# Sequence variants of an antibody Fv against a bacterial peptidase A2 domain

A leucine on a β-strand, with a short helix and a lysine-bearing loop nearby, marks the site considered here on a bacterial peptidase A2 domain-containing protein. The binder is an antibody Fv, numbered sequentially along each chain. All structures are computed, and the effect of each mutation is inferred from prediction rather than measured.

Target sequence: MNLYIDKKNHPHIKLTVFLSSKPLIVDCYVDTGFSGGISLPADLHSHFKQDAYTIQDFEIGDGSTFSSDVYKIKVQYGQTSKYLTLIFTPSPDILVGIEFLTGFKFTLDLKNFKIQLE

Starting Fv: VH: EVQLVESGGGLVQPGGSLKLSCAASGFTFSDSAMNWVRQAPGKGLEWVARIYFAAFAGGTYYADSVKDRFTISRDDSKNTAYLQMNNLKTEDTAVYYCARLVMRRGWKFDYWGQGTLVTVSS VL: QTVVTQEPSLTVSPGGTVTLTCGSSTGAVKTRNEINWVQQKPGQAPRGLIGSTSTRLSGTPARFSGSLLGGKAALTLSGVQPEDEAEYYCLLTYIDGAVFGGGTKLTVL

The predicted pose of the binder on its target:
């Protein structure tokens, strides 16, 4: 299932990311408090060969900000491809943020435990 | 202590099927990528397949030589990786090793099992 | 497809220094290839020796060092011991796979 709610009621989306020409499937936490596109663990940085194109501040769910080198990455969801801003962090968590969701109707219904992206 | 133990090898005729297991202990299996690597008699090592863990959607990848015939899988509740081998050929004869891949602070194939022998022969 | 090339065999005297190399048909070997070195003694399972180009894995003696040299990965053994007689494989690691070299048989005489 490419779109689901986990046991802790967190929304998840499975995306294909292209660190190079080769696809990698990732399971992303959907984080509406993350202003960027996608956050990947720094463990993957060595396989990514593009230079940073800027430095950008990002806001996290508690309102605090941090700065990071920013890259561009192609992602795919179903038949749709997008180019997203990418950051690498020391966290093992994989996040997808507002930039990805923009252009979709994202529905998280925790009463009926339904999740949609249309 | 990290331990990987392969099982399920044996003699099988060409066109047959076999399922290998890799039982893991001594580490958090659900946080590791697992690989199968084989070694034909008197030959070098050949990477066969990889399965990632949940953060990577359990993604699976195969060497071209086994693609569409072999299926790697995992059961995190049993700390076990599997290799389902279908339509076996004589060139699949090898010792099959499982190996752990950890990616934190660099990509490392740090622990290997003792291997299980698969012989494909009429 | 990528071909990874190693010296087929090398000989070194005990206490000597030897460097094994690992080249790629696709170009210079770089840190992004996440080079691993694997040791296999006769009749034994492979053992992880070096990961991520230069990181010694658990139980790897300090006489083993990994590096990049002249567009190739290199494994240098300084102060070679008789028990280092083994086959050594380098491994280029990719998101969707891995490619082993043909292995170097190291003889200690």
């Amino acid at each position: 299932m490419n779109l689901y709610i986990d046991k802790k009621n967190h929304p998840h989306i499975k995306l294909t990311v292209f660190l190079s020409s080769k696809p990698l499937i990732v399971d992303c936490y959907v984080d509406t408090g993350f202003s960027g596109g996608i956050s990947l663990p720094a463990d993957l940085h060595s396989h990514f060969k593009q230079d940073a194109y800027t430095i950008q501040d990002f806001e996290i769910g508690d309102g605090s900000t941090f700065s990071s080198d920013v890259y561009k990455i192609k992602v795919q969801y179903g038949q749709t491809s997008k180019y997203l801003t990418l950051i690498f962090t020391p966290s093992p968590d994989i996040l997808v943020g507002i930039e990805f969701l923009t252009g979709f109707k994202f529905t998280l219904d925790l009463k009926n435990f339904k999740i949609q992206l249309e | 202590e990290v331990q990987l133990v392969e099982s399920g090898g044996g003699l099988v005729q060409p066109g047959g099927s076999l399922k290998l297991s890799c039982a893991a202990s001594g580490f958090t299996f659900s946080d590791s990528a697992m690989n199968w690597v084989r070694q034909a008699p008197g030959k070098g090592l050949e990477w066969v397949a990889r399965i990632y863990f949940a953060a990577f959607a359990g993604g699976t990848y195969y060497a071209d030589s086994v693609k569409d015939r072999f299926t790697i899988s995992r059961d995190d509740s049993k700390n076990t990786a599997y290799l389902q081998m279908n339509n076996l050929k004589t060139e699949d004869t090898a010792v099959y090793y499982c190996a752990r891949l950890v990616m934190r602070r660099g990509w490392k194939f740090d622990y290997w099992g003792q291997g299980t022998l698969v012989t494909v022969s009429s | 497809q990528t071909v990874v090339t190693q010296e087929p065999s090398l000989t070194v005297s005990p206490g000597g220094t030897v460097t094994l190399t690992c080249g790629s048909s696709t170009g210079a070997v770089k840190t992004r290839n996440e080079i691993n070195w694997v040791q296999q003694k006769p009749g034994q399972a492979p053992r992880g020796l070096i990961g991520s180009t230069s990181t010694r894995l658990s139980g790897t003696p300090a006489r083993f060092s990994g590096s990049l040299l002249g567009g190739k990965a290199a494994l240098t053994l300084s102060g070679v011991q008789p028990e280092d007689e083994a086959e050594y494989y380098c491994l280029l690691t990719y998101i969707d796979g891995a490619v082993f070299g043909g292995g170097t048989k190291l003889t200690v005489l």

In the starting complex, that leucine, target Leu24, is contacted by heavy-chain Tyr52 and Phe56 and light-chain Ile95. Each design is made from and compared with the template, the best sequence so far.

## 1. Light-chain Thr31 and Thr93

With valine in place of light-chain Thr31 and proline in place of Thr93, the design is predicted to be affinity-reducing. The threonines only graze target Ser46 and His47, respectively. The variant cannot be placed reliably on the target, leaving the cause unresolved.

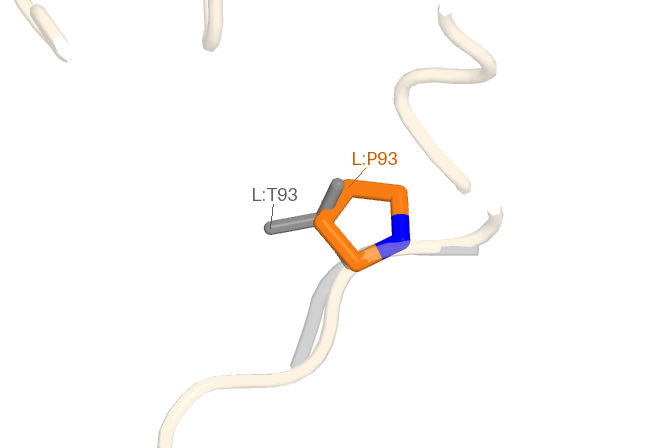
Proline (orange) in place of light-chain Thr93 (gray), with no target residue (blue in other close-ups) near enough to draw. Here and below, any dashes link polar atoms that lie close in one sampled model; the text counts only contacts that most of the models share.

## 2. Heavy-chain Ala57

Glycine in place of heavy-chain Ala57 gives lower predicted affinity than the template. The alanine rests against target Lys14 and Ile25, whereas the variant has no dependable binding geometry. Removing the methyl group may both sacrifice packing and loosen CDR-H2.

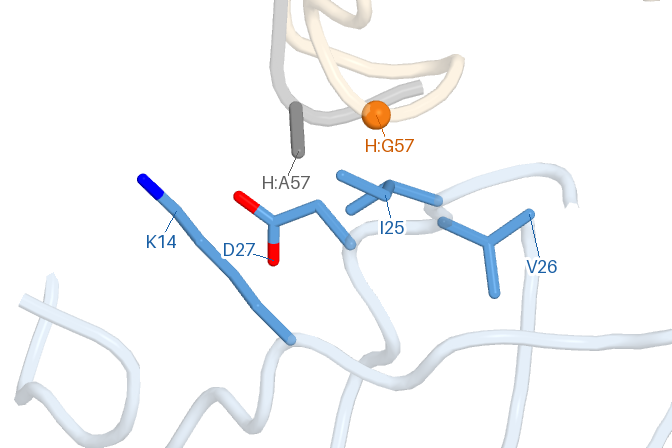
Glycine in place of heavy-chain Ala57, overlaid on the earlier pose beside target Lys14, Ile25, Val26 and Asp27.

## 3. Heavy-chain Arg104

By the model's reckoning, serine in place of heavy-chain Arg104 makes a weaker binder. The arginine scarcely reaches target Asp43, and the variant's orientation is uncertain. Lost electrostatic attraction is a possible cause.

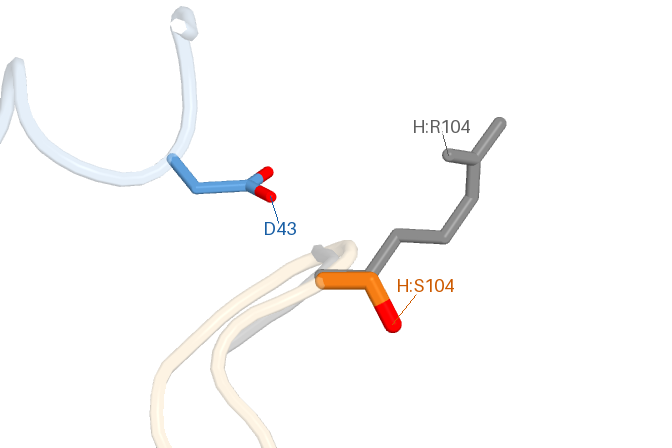
Serine in place of heavy-chain Arg104, near target Asp43.

## 4. Heavy-chain Ala54

Lysine in place of heavy-chain Ala54 appears to boost predicted binding and is carried forward. Where alanine only brushes target Asp27, lysine forms a salt bridge with it and a hydrogen bond to target Tyr4. Its reach and positive charge probably outweigh the loss of a hydrogen bond between heavy-chain Tyr61 and the target Pro23 backbone.

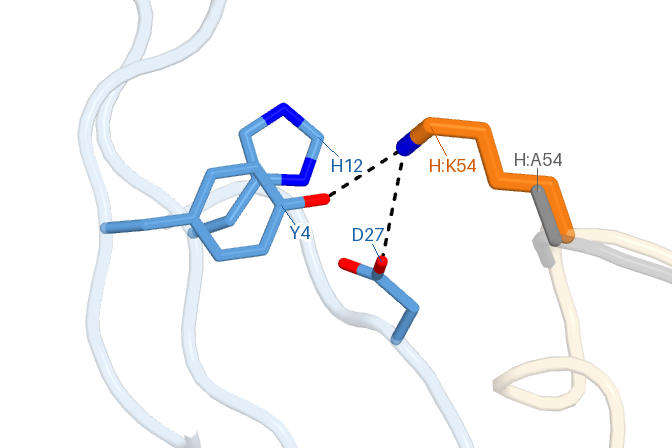
Lysine in place of heavy-chain Ala54, with target Tyr4, His12 and Asp27.

## 5. Heavy-chain Ala55 and light-chain Glu34

Glutamine in place of heavy-chain Ala55, with threonine in place of light-chain Glu34, is computed to be strongly affinity-reducing. In the template, the alanine shares a backbone hydrogen bond with target Asp27, and the glutamate touches and hydrogen-bonds to target Ser46. No trustworthy complex emerges for the variant. Glutamine may crowd the strand, or threonine may fall short of the serine, but their effects cannot be separated.

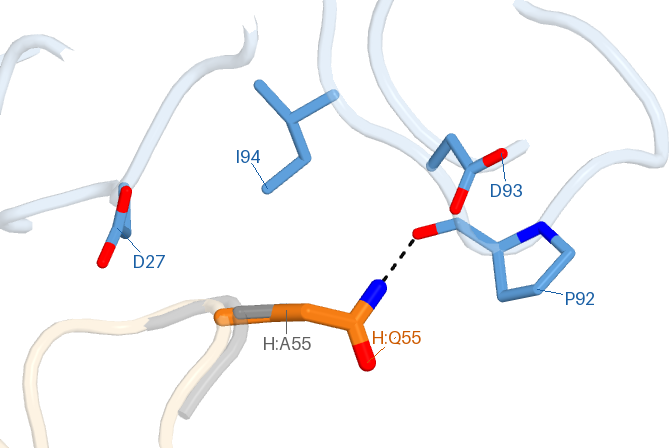
Glutamine in place of heavy-chain Ala55, with target Asp27, Pro92, Asp93 and Ile94.

## 6. Heavy-chain Gly58 and light-chain Tyr94

Tyrosine in place of heavy-chain Gly58, with glutamate in place of light-chain Tyr94, gives higher predicted affinity, and both mutations enter the template. Position 58 has no persistent target contact before or after, while position 94 trades a marginal contact with target His47 for a salt bridge to Lys22. In the heavy chain, Tyr52 gains packing against target Leu24 and Met103 loses it against target Asp43. The charge pair plausibly helps, although neither mutation is tested alone.

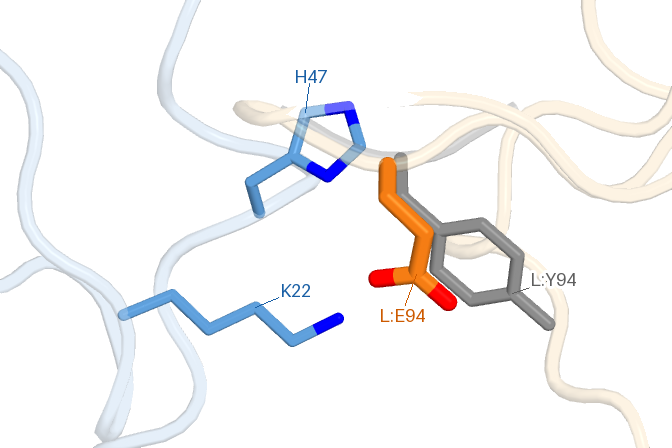
Glutamate in place of light-chain Tyr94, with target Lys22 and His47.

## 7. Heavy-chain Phe56

Serine in place of heavy-chain Phe56 is modelled as a far weaker binder than the template. The phenyl ring covers a hydrophobic patch formed by target Leu24, Val26 and Leu44, and without it the Fv finds no reliable placement. Serine is presumably too small and polar for this surface.

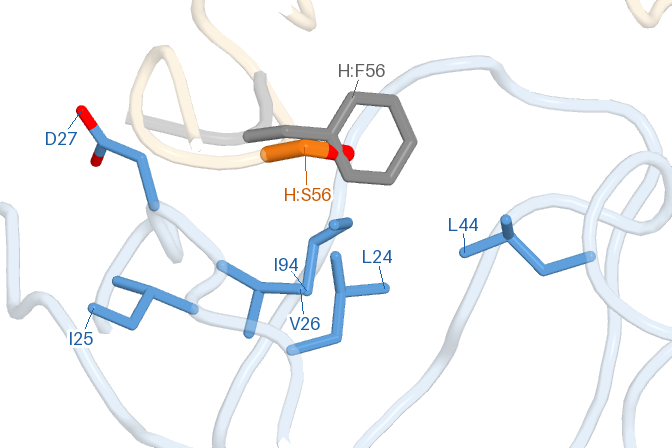
Serine in place of heavy-chain Phe56, with target residues including Leu24, Val26 and Leu44.

## 8. Light-chain Lys30

Threonine in place of light-chain Lys30 appears to improve computed binding and is retained. Neither residue contacts the target consistently, but nearby light-chain Arg32 gains a hydrogen bond to the target Phe48 backbone. The benefit may therefore be indirect, through an adjustment of CDR-L1.

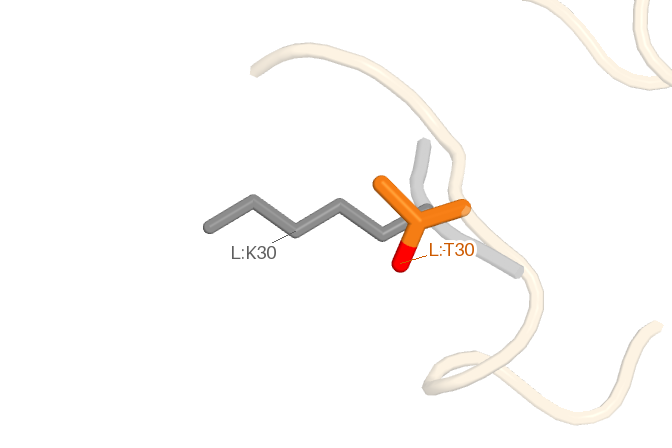
Threonine in place of light-chain Lys30, with no target residue close enough to draw.

## 9. Light-chain Ile95

Tyrosine in place of light-chain Ile95 is predicted to be affinity-enhancing and joins the template. It keeps the isoleucine's contacts with target Leu19, Leu24 and His47 and extends to Ser20 and Lys22, hydrogen-bonding to both their backbones and to the serine side chain. A ring with a polar tip seems well suited to this boundary between hydrophobic surface and loop. The gain comes although heavy-chain Tyr52 loses its packing against target Leu24, and light-chain Glu94 its salt bridge.

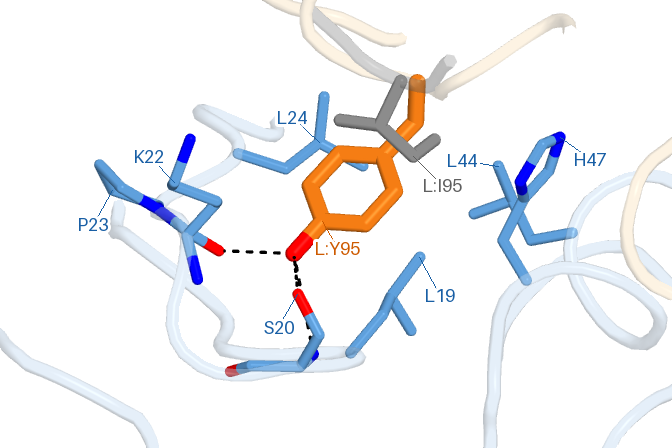
Tyrosine in place of light-chain Ile95, with target residues including Leu19, Ser20, Lys22, Leu24 and His47.

## 10. Heavy-chain Ala57

Arginine in place of heavy-chain Ala57 gives far lower predicted affinity. The alanine lies against target Lys14, while the variant yields no credible pose. Arginine probably brings both excess bulk and charge repulsion. Together with the glycine result, this suggests a space that fits a methyl group.

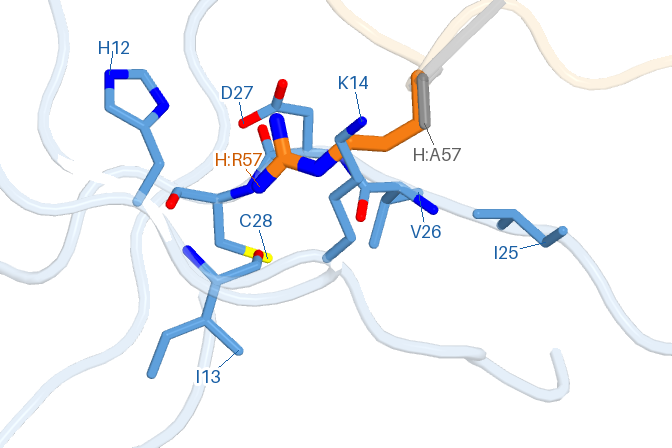
Arginine in place of heavy-chain Ala57, overlaid on the earlier pose near target His12, Lys14, Ile25 and Asp27.

## 11. Light-chain Thr93

By the model's reckoning, proline in place of light-chain Thr93 makes about as good a binder as the template, which stays unchanged. Both residues only skim target His47, although heavy-chain Trp107 loses packing against target Leu44. This casts suspicion on the valine in design 1, but the template has since changed.

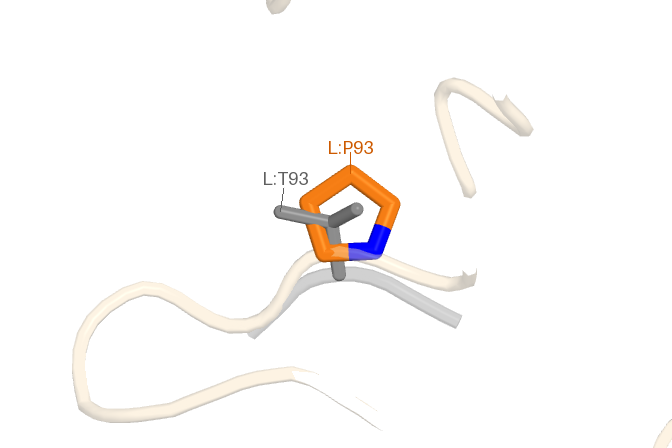
Proline in place of light-chain Thr93, with no target residue within drawing range.

## 12. Heavy-chain Tyr52

Leucine in place of heavy-chain Tyr52 appears to compromise predicted binding. Either residue makes only slight contact with target Leu24, so the ring may act by supporting its neighbours. Heavy-chain Tyr61 loses a hydrogen bond to the target Ile25 backbone, and heavy-chain Trp107 and light-chain Tyr95 lose some packing. New contacts, including a salt bridge from heavy-chain Arg104 to target Asp43, apparently do not compensate.

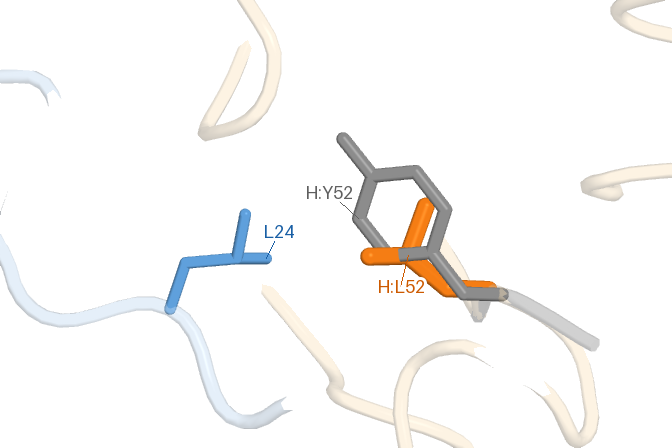
Leucine in place of heavy-chain Tyr52, beside target Leu24.

## 13. Heavy-chain Arg105 and light-chain Tyr95

Proline in place of heavy-chain Arg105, with phenylalanine in place of light-chain Tyr95, is computed to be strongly affinity-reducing. Phenylalanine preserves most of the packing but loses the hydrogen bonds to target Ser20 and Lys22, and heavy-chain Tyr61 again loses its bond. Proline gives up a faint contact with target Asp43 and may distort CDR-H3, so either mutation could contribute.

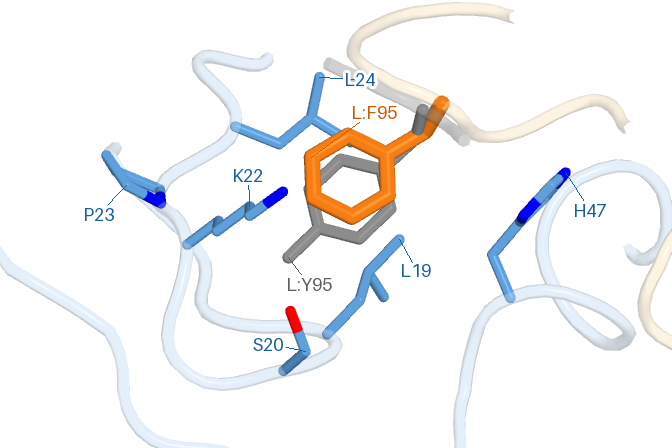
Phenylalanine in place of light-chain Tyr95, with target residues including Leu19, Ser20, Lys22 and His47.

## 14. Heavy-chain Met103 and light-chain Tyr95

Proline in place of heavy-chain Met103, with isoleucine in place of light-chain Tyr95, gives lower predicted affinity. Position 103 remains at the fringe of target Asp43, while isoleucine lacks the hydrogen bonds to target Ser20 and Lys22. Among other shifts, heavy-chain Phe56 loses packing against target Val26. The decline agrees with design 9, though proline may share responsibility.

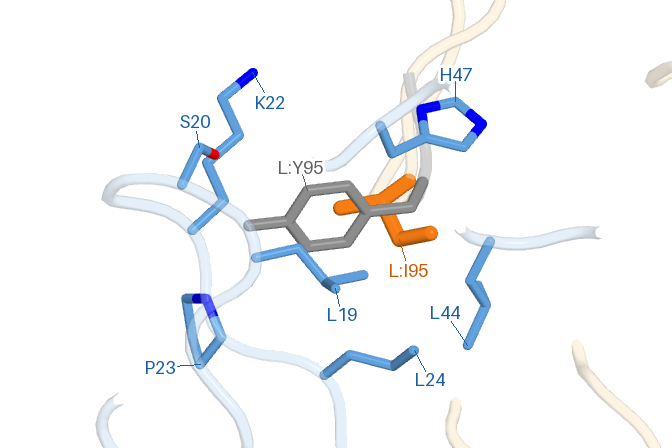
Isoleucine in place of light-chain Tyr95, with target residues including Leu19, Ser20, Lys22 and Leu24.

## What the predictions favor

The best sequence is design 9, predicted to bind far better than the start, with a confidently modelled interface. It carries heavy-chain Lys54 and Tyr58 and light-chain Thr30, Glu94 and Tyr95.

Final Fv: VH: EVQLVESGGGLVQPGGSLKLSCAASGFTFSDSAMNWVRQAPGKGLEWVARIYFKAFAYGTYYADSVKDRFTISRDDSKNTAYLQMNNLKTEDTAVYYCARLVMRRGWKFDYWGQGTLVTVSS VL: QTVVTQEPSLTVSPGGTVTLTCGSSTGAVTTRNEINWVQQKPGQAPRGLIGSTSTRLSGTPARFSGSLLGGKAALTLSGVQPEDEAEYYCLLTEYDGAVFGGGTKLTVL

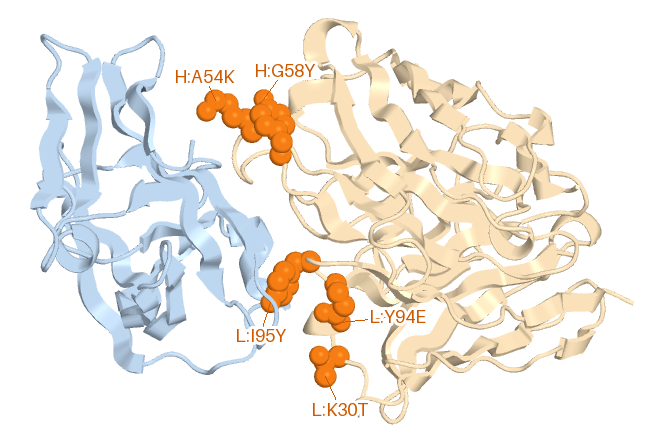
The final complex, with the target pale blue, the binder pale orange and side chains that differ from the start as orange spheres.

The predictions favor aromatic residues around target Leu24: heavy-chain Phe56 on the hydrophobic patch, heavy-chain Tyr52 nearby, and light-chain Tyr95, which also hydrogen-bonds to the adjoining loop. Along the strands, they prefer a long, positive side chain at heavy-chain position 54, facing target Asp27, and alanine at 57. Heavy-chain Trp107 and light-chain Arg32 and Glu34 engage the helix, and light-chain Asp96 pairs with target Lys22, although none of these is varied alone. Away from direct contact, threonine is preferred to lysine at light-chain position 30.

The changes to avoid are a small polar residue at heavy-chain position 56, glycine or arginine at 57, serine at 104 and, probably, any replacement that removes the hydroxyl of light-chain Tyr95.